The target was the C-terminal sensor domain region of a DeoR-like transcriptional repressor from Eubacteriales, and the binder was a 112-residue nanobody.

Target sequence: MSRFHYDKAFFGASAVDASFGASATREIEAAVKRCVYANVEESYLLADHTKFGKKNLIKYNDVSEYQLIFTDEELETEQKNKVIRQGGRFCE

Starting nanobody: EVQLVESGGGLVQAGGSLRLSCVASGISIRNKMMAWYRQPPGNERDWVATIDDDETYYADSVKGRFTVSRDNAKNTLYLQMNSLEPEDTATYYCWDYQRRIWGQGTLVTVSS

Here is the predicted structure of the unmutated complex.
Amino acid sequence: MSRFHYDKAFFGASAVDASFGASATREIEAAVKRCVYANVEESYLLADHTKFGKKNLIKYNDVSEYQLIFTDEELETEQKNKVIRQGGRFCE
Amino acid sequence: EVQLVESGGGLVQAGGSLRLSCVASGISIRNKMMAWYRQPPGNERDWVATIDDDETYYADSVKGRFTVSRDNAKNTLYLQMNSLEPEDTATYYCWDYQRRIWGQGTLVTVSS
């Protein structure tokens, strides 16, 4: 991973909370995501509606740190608004 | 057409204060979700603050020092910036979430 030089990275997530951010259950997963985030110029989040409103133990990003967030059409408007209020921006 | 025009930027000493304005034309900002972002030199735009109706939200780096507000009669969004630090140096942008439009930006330079 340290040999990769990317301008952009696309991240999946299992848990995205508006105020807590993106989080993982395992420290190794969180550490890898923090490392990739630190080594790219632009970061994007890919998370379907089932991932929002959830917290795992280990935070690794604020929602505002992603250039854009990609989700599906089933994400409830109020859940989307909670993320937007914390500086998240959705692709639309 | 709809425009957002920021002003109030300038050169200020560390510890000083500035108030930024974002005047909207072609649309009312009354009770709308609006935000301030900033782009430090050579970096990406960072979220600073959001106002939604009367509720306000802030990035941790500015909490307690910056205040977002609006004047509905003047159709203007404000950012009061106190206790400025050199790390606050950036071009500040107003953002309209609904219409997804940016203003032109206003430059704030904080010297030590």

The site centered on the end of a target helix carrying Asn81, Ile84, Arg85 and Gln86, and on the following loop from Gly87 to Glu92, with Glu41, Glu42, Ser64 and Gln67 nearby. Residues are numbered sequentially along each chain, without an antibody scheme. All structures and outcomes here were computed rather than measured, with binding predicted from how a model scored the interface.

In the starting nanobody, Met33 and Tyr97 met target Ile84, while Thr50, Asp52 and Tyr57 of CDR2 surrounded target Arg85. The framework also took part, with Tyr37, Trp47 and Trp102 lying along the target's loop and helix end. Each candidate was made from the best design so far, called the template.

The first candidate was D52V/Y97F. Binder Asp52 had formed a salt bridge with target Arg85, and Tyr97 in CDR3 had rested on target Ile84 and hydrogen-bonded to its backbone. The pair was predicted to be severely damaging, and no reliable pose emerged. Losing the charge that paired with Arg85 was a plausible cause, but its effect could not be separated from that of the missing hydroxyl.

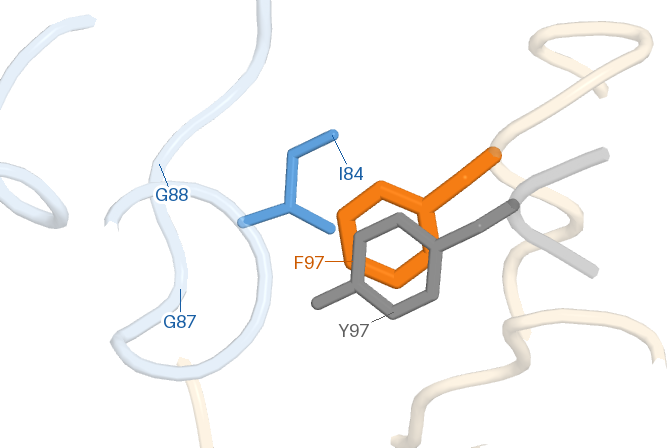
Y97F is shown near target Ile84, Gly87 and Gly88, with the old side chain in gray, the new one in orange and target residues in blue. Here and below, any dashes link polar atoms that lie close in one sampled model; the text counts only contacts that most of the models share.

S28T/D53P changed one residue in CDR1 and one in CDR2, neither in steady contact with the target. It scored about level with the template, which was retained. The new side chains also stayed clear of the target, although binder Glu44 now lay near the like charge of target Glu42.

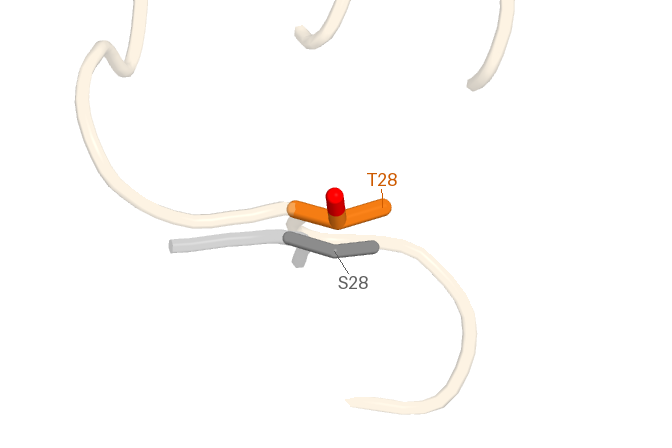
S28T is shown with no target residue close enough to draw.

Y97N replaced the ring that lay against target Ile84 and bonded to its backbone with a short amide. This candidate outperformed the starting design in silico and became the template. Asn97 still touched Ile84 but made no backbone hydrogen bond. That bond was evidently dispensable, and a compact side chain may have fitted the end of the helix more easily.

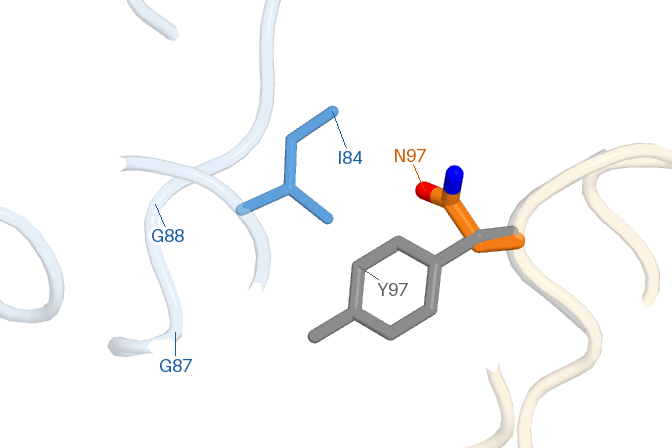
Y97N is shown beside target Ile84, Gly87 and Gly88.

Next came S28T/R100Q. Binder Ser28 had no steady partner, whereas Arg100 in CDR3 hydrogen-bonded to the backbone of target Phe90 and, in this template, formed a salt bridge with target Glu92. The pair was computed to be favorable, and both mutations were carried forward. Gln100 touched Glu92 without either polar interaction, Thr28 remained free, and binder Trp95 gained a contact with target Ile84. S28T had already appeared in a neutral pair, so R100Q was the likelier contributor, perhaps because a shorter, uncharged residue let CDR3 settle against the helix.

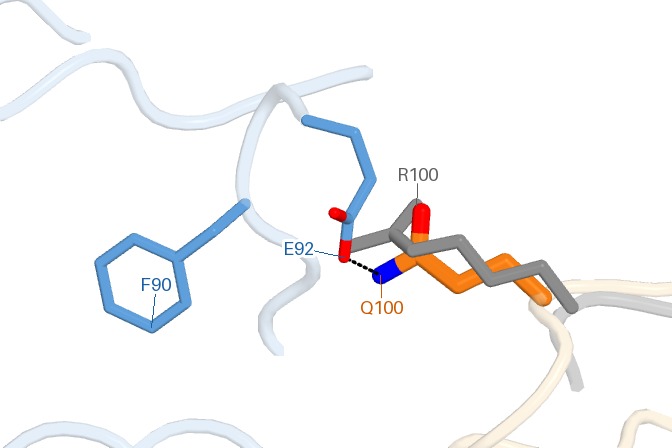
R100Q is shown with target Phe90 and Glu92.

In M33I/Q98D, the CDR1 methionine being replaced reached target Asn81, Ile84 and Arg85, while Gln98 in CDR3 made no lasting contact. The candidate was superior by the score and became the template. Ile33 kept Asn81 and Ile84 but no longer reached Arg85, and Asp98 found no partner. Binder Thr50 lost its hydrogen bond to the Arg85 backbone, and binder Glu44 came against target Glu42. A stiffer, branched hydrophobe may have suited the surface around Ile84, although neither mutation was tested alone.

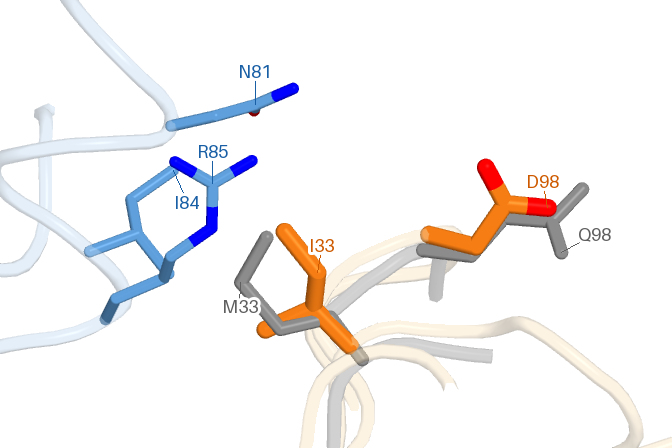
M33I and Q98D are shown with target Asn81, Ile84 and Arg85.

T50I made a hydrophobic residue of the small polar one that sat against target Arg85. It was expected to hurt badly. The nanobody adopted a different pose, in which Ile50 met target Phe10, Leu46 and Phe70. Isoleucine may have fitted poorly beside the arginine, leaving the model to favor a more hydrophobic patch elsewhere.

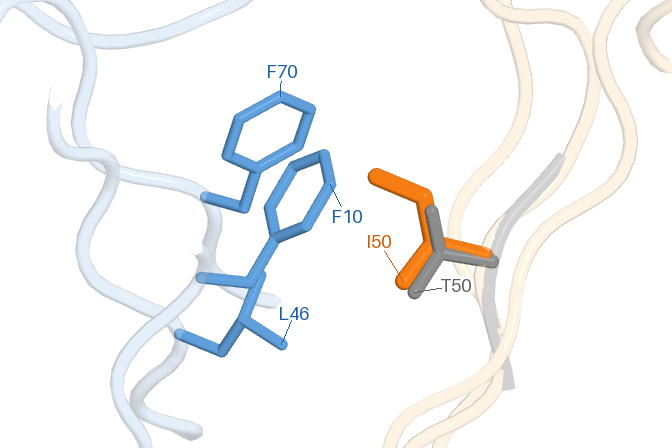
T50I is shown with target Phe10, Leu46 and Phe70, the old binder being laid onto the new pose.

I33M/Q100E restored methionine where binder Ile33 touched target Asn81 and Ile84, and put an acid where Gln100 touched target Glu92. It underperformed the template in silico. Met33 regained target Arg85 and binder Thr50 recovered its backbone hydrogen bond, but Glu100 had no steady contact. Repulsion from Glu92 was a reasonable explanation, and the return to methionine may have added to the cost.

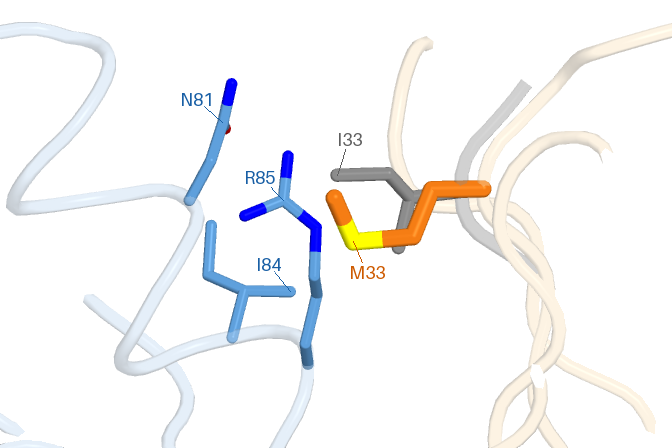
I33M is shown against target Asn81, Ile84 and Arg85.

T50W/Q100K altered binder Thr50, next to target Arg85, and Gln100, next to target Glu92. The combination was computed to be strongly unfavorable, and the model could not place the nanobody with confidence. Together with T50I, this suggested that position 50 had little room for a larger hydrophobe, though the lysine may also have contributed.

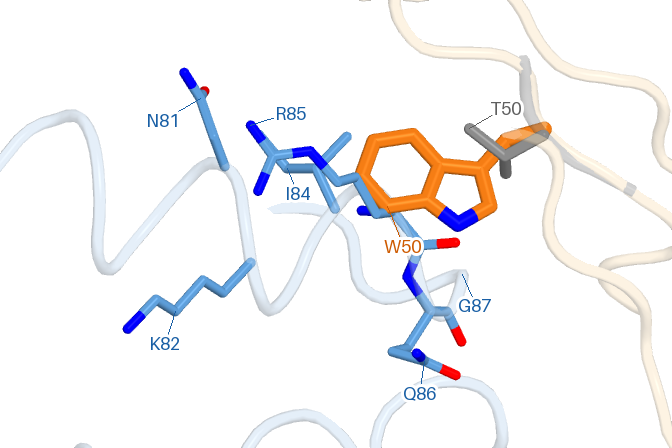
T50W is laid onto the earlier pose, near target Asn81, Lys82 and Ile84 through Gly87.

I33D/Y57Q put polar residues in place of binder Ile33, which lay on target Asn81 and Ile84, and Tyr57, which lay on target Arg85. It was far inferior by the score and gave no dependable pose. Burying a carboxylate against Ile84 would probably be costly, as would taking the ring away from Arg85, and either could have been responsible.

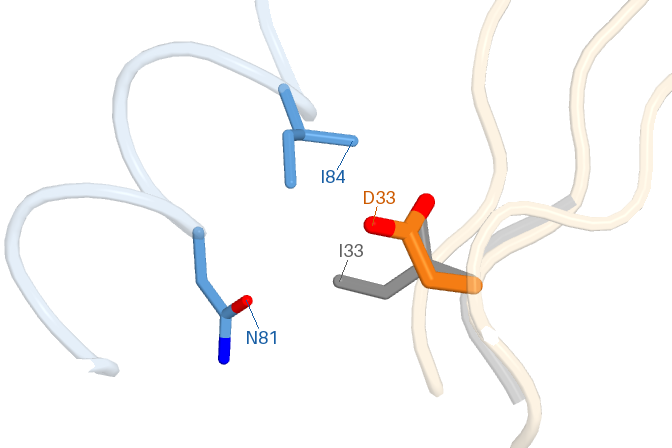
I33D is laid onto the earlier pose, beside target Asn81 and Ile84.

R30K exchanged one basic residue for another at a CDR1 position without a steady target contact. It was predicted to be tolerated, with no clear gain, and was not kept. Lys30 did not engage the target either, which probably explained the indifference.

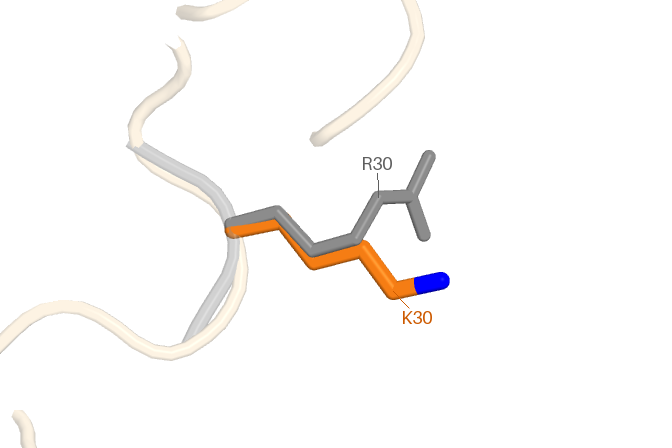
R30K is shown with no target residue within drawing distance.

N97R/Q100R placed arginines at the CDR3 positions that touched target Ile84 and Glu92, respectively. The candidate underperformed by a wide margin in silico. Both arginines formed salt bridges with Glu92 and Arg97 still met Ile84, but the pose shifted. Accommodating two long, positively charged side chains may have cost more than these probably exposed salt bridges returned.

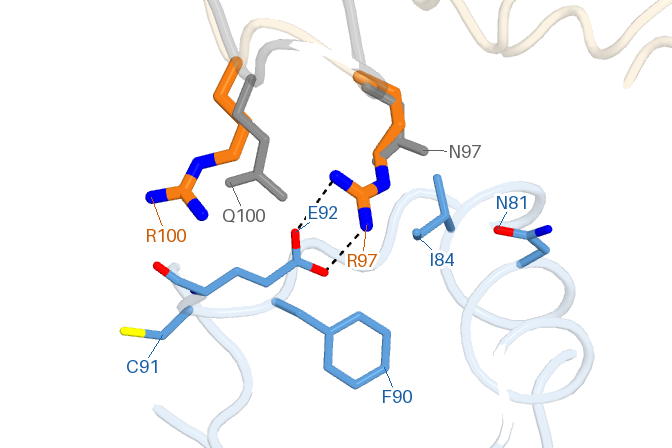
N97R and Q100R are shown with target Asn81, Ile84, Phe90, Cys91 and Glu92.

K32N removed a positive charge from a CDR1 residue that had no regular partner on the target. The score was essentially unchanged, and the template stood. Asn32 made no steady contact, and binder Trp95 lost its contact with target Ile84, which suggested that this interaction mattered little by itself.

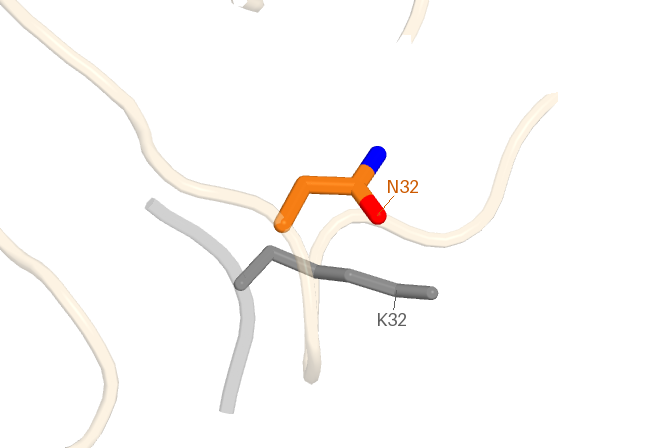
K32N is shown without target residues, none being near enough.

K32D/I33M reversed the charge of that same lysine and put methionine in place of Ile33, the neighbor of target Asn81 and Ile84. The pair was expected to hurt. Asp32 stayed free, while Met33 again reached target Arg85 and binder Thr50 again bonded to its backbone. However, binder Glu44, Trp95 and Gln100 lost their contacts with target Glu42, Ile84 and Glu92, respectively. Both candidates that restored methionine had now fallen behind, which pointed to a preference for isoleucine, although each carried a second mutation.

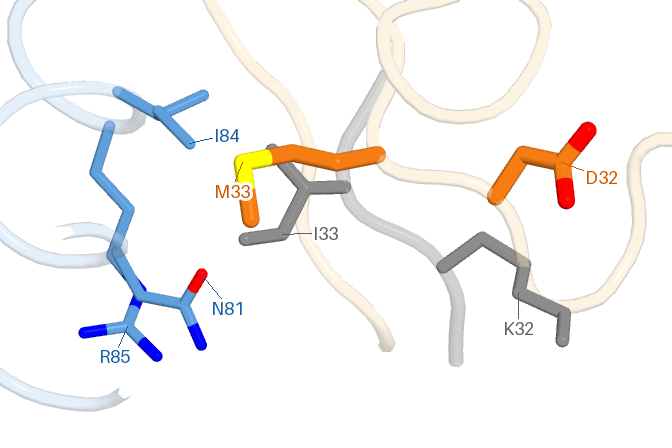
K32D and I33M are shown with target Asn81, Ile84 and Arg85.

Y57F took the hydroxyl off the binder ring that rested on target Arg85. It was computed to be roughly neutral and was not adopted. Phe57 kept the contact with Arg85, so the hydroxyl appeared to add little.

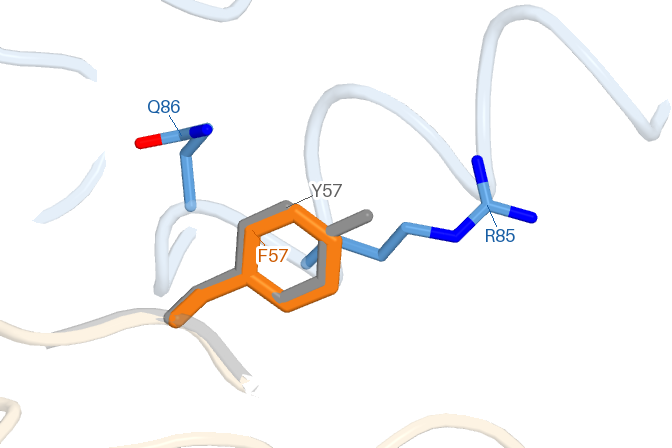
Y57F is shown beside target Arg85 and Gln86.

N97K/Q100R introduced basic residues in place of binder Asn97, on target Ile84, and Gln100, on target Glu92. It was predicted to be highly damaging. Lys97 still touched Ile84 and Arg100 formed a salt bridge with Glu92, so the contacts did not explain the loss. The resemblance to the double arginine candidate suggested that added length or positive charge was unwelcome in this part of CDR3.

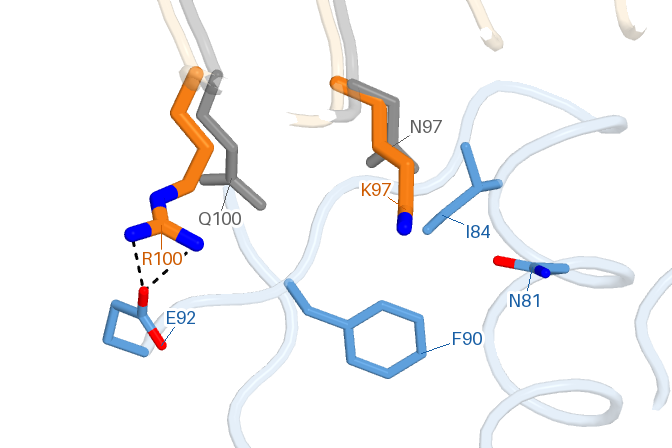
N97K and Q100R are shown with target Asn81, Ile84, Phe90 and Glu92.

I33K/N97H changed two binder residues that shared target Ile84, with Ile33 also touching Asn81. The candidate was much inferior by the score, and no trustworthy pose was found. A charge against the hydrophobic Ile84 and a bulkier residue at position 97 were both plausible causes.

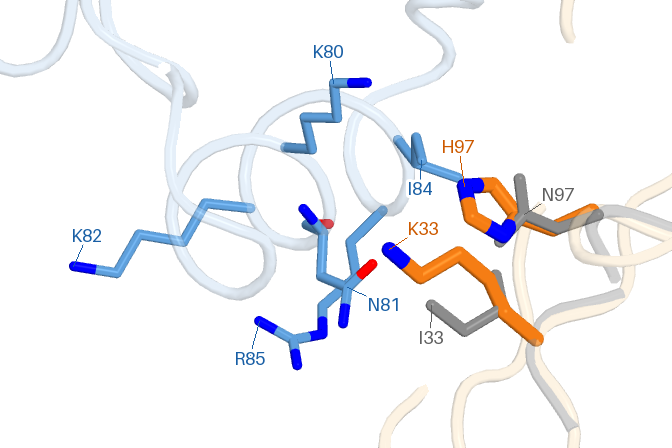
I33K and N97H are laid onto the earlier pose, near target Lys80, Asn81, Lys82, Ile84 and Arg85.

Y57L substituted an aliphatic side chain for the binder ring on target Arg85. It was computed to be very unfavorable, even though Leu57 touched both Arg85 and target Gln86. Since phenylalanine had been tolerated, the likely requirement was a flat aromatic face, which can offer an arginine stacking and cation–π interactions that leucine cannot.

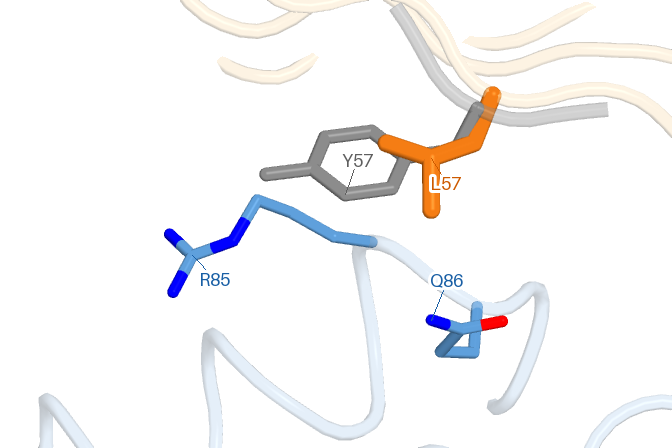
Y57L is shown next to target Arg85 and Gln86.

The best design overall was therefore the template established by the fifth candidate, carrying S28T/M33I/Y97N/Q98D/R100Q. It was far superior to the starting nanobody by the score, although its predicted interface was only moderately confident.

Final nanobody: EVQLVESGGGLVQAGGSLRLSCVASGITIRNKIMAWYRQPPGNERDWVATIDDDETYYADSVKGRFTVSRDNAKNTLYLQMNSLEPEDTATYYCWDNDRQIWGQGTLVTVSS

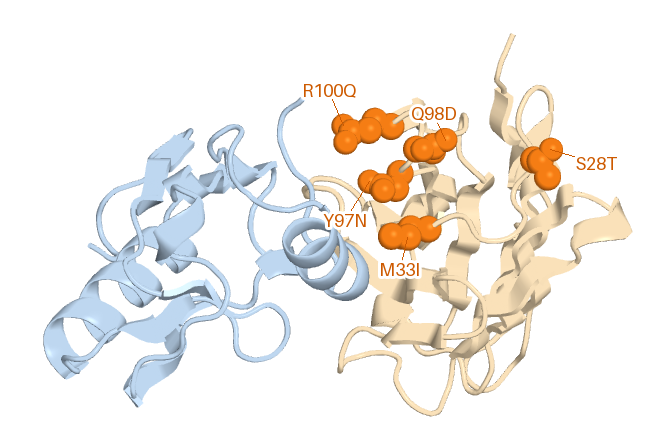
The whole final complex is shown with the target in pale blue, the binder in pale orange and the side chains that differ from the start as orange spheres.

Taken together, the predictions favored a binder built around target Ile84 and Arg85. At Arg85 they favored an aromatic ring at binder position 57, either tyrosine or phenylalanine, and a small threonine at 50. Asp52 supplied the complementary charge, though it was never tested alone. At Ile84 they favored a compact, neutral asparagine at 97 and, on the evidence of paired mutations, a branched hydrophobe at 33. Opposite target Glu92, the best designs had a neutral glutamine at 100. The binder's Tyr37, Trp47, Trp95 and Trp102 completed the interface around target Gly87 and Arg89 but were never varied, while the neutral candidates at 28, 30, 32 and 53 suggested some freedom away from the contact surface.

The predictions argued against larger hydrophobes at 50 and against losing the ring at 57. Less directly, they disfavored a charge at 33, bulky or basic residues at 97, and a charge of either sign at 100. Extra hydrogen bonds and salt bridges were a poor guide, since every advance gave up at least one. What this target appeared to favor in the models was compact, uncharged packing on Ile84, with an aromatic ring and an acid beside Arg85.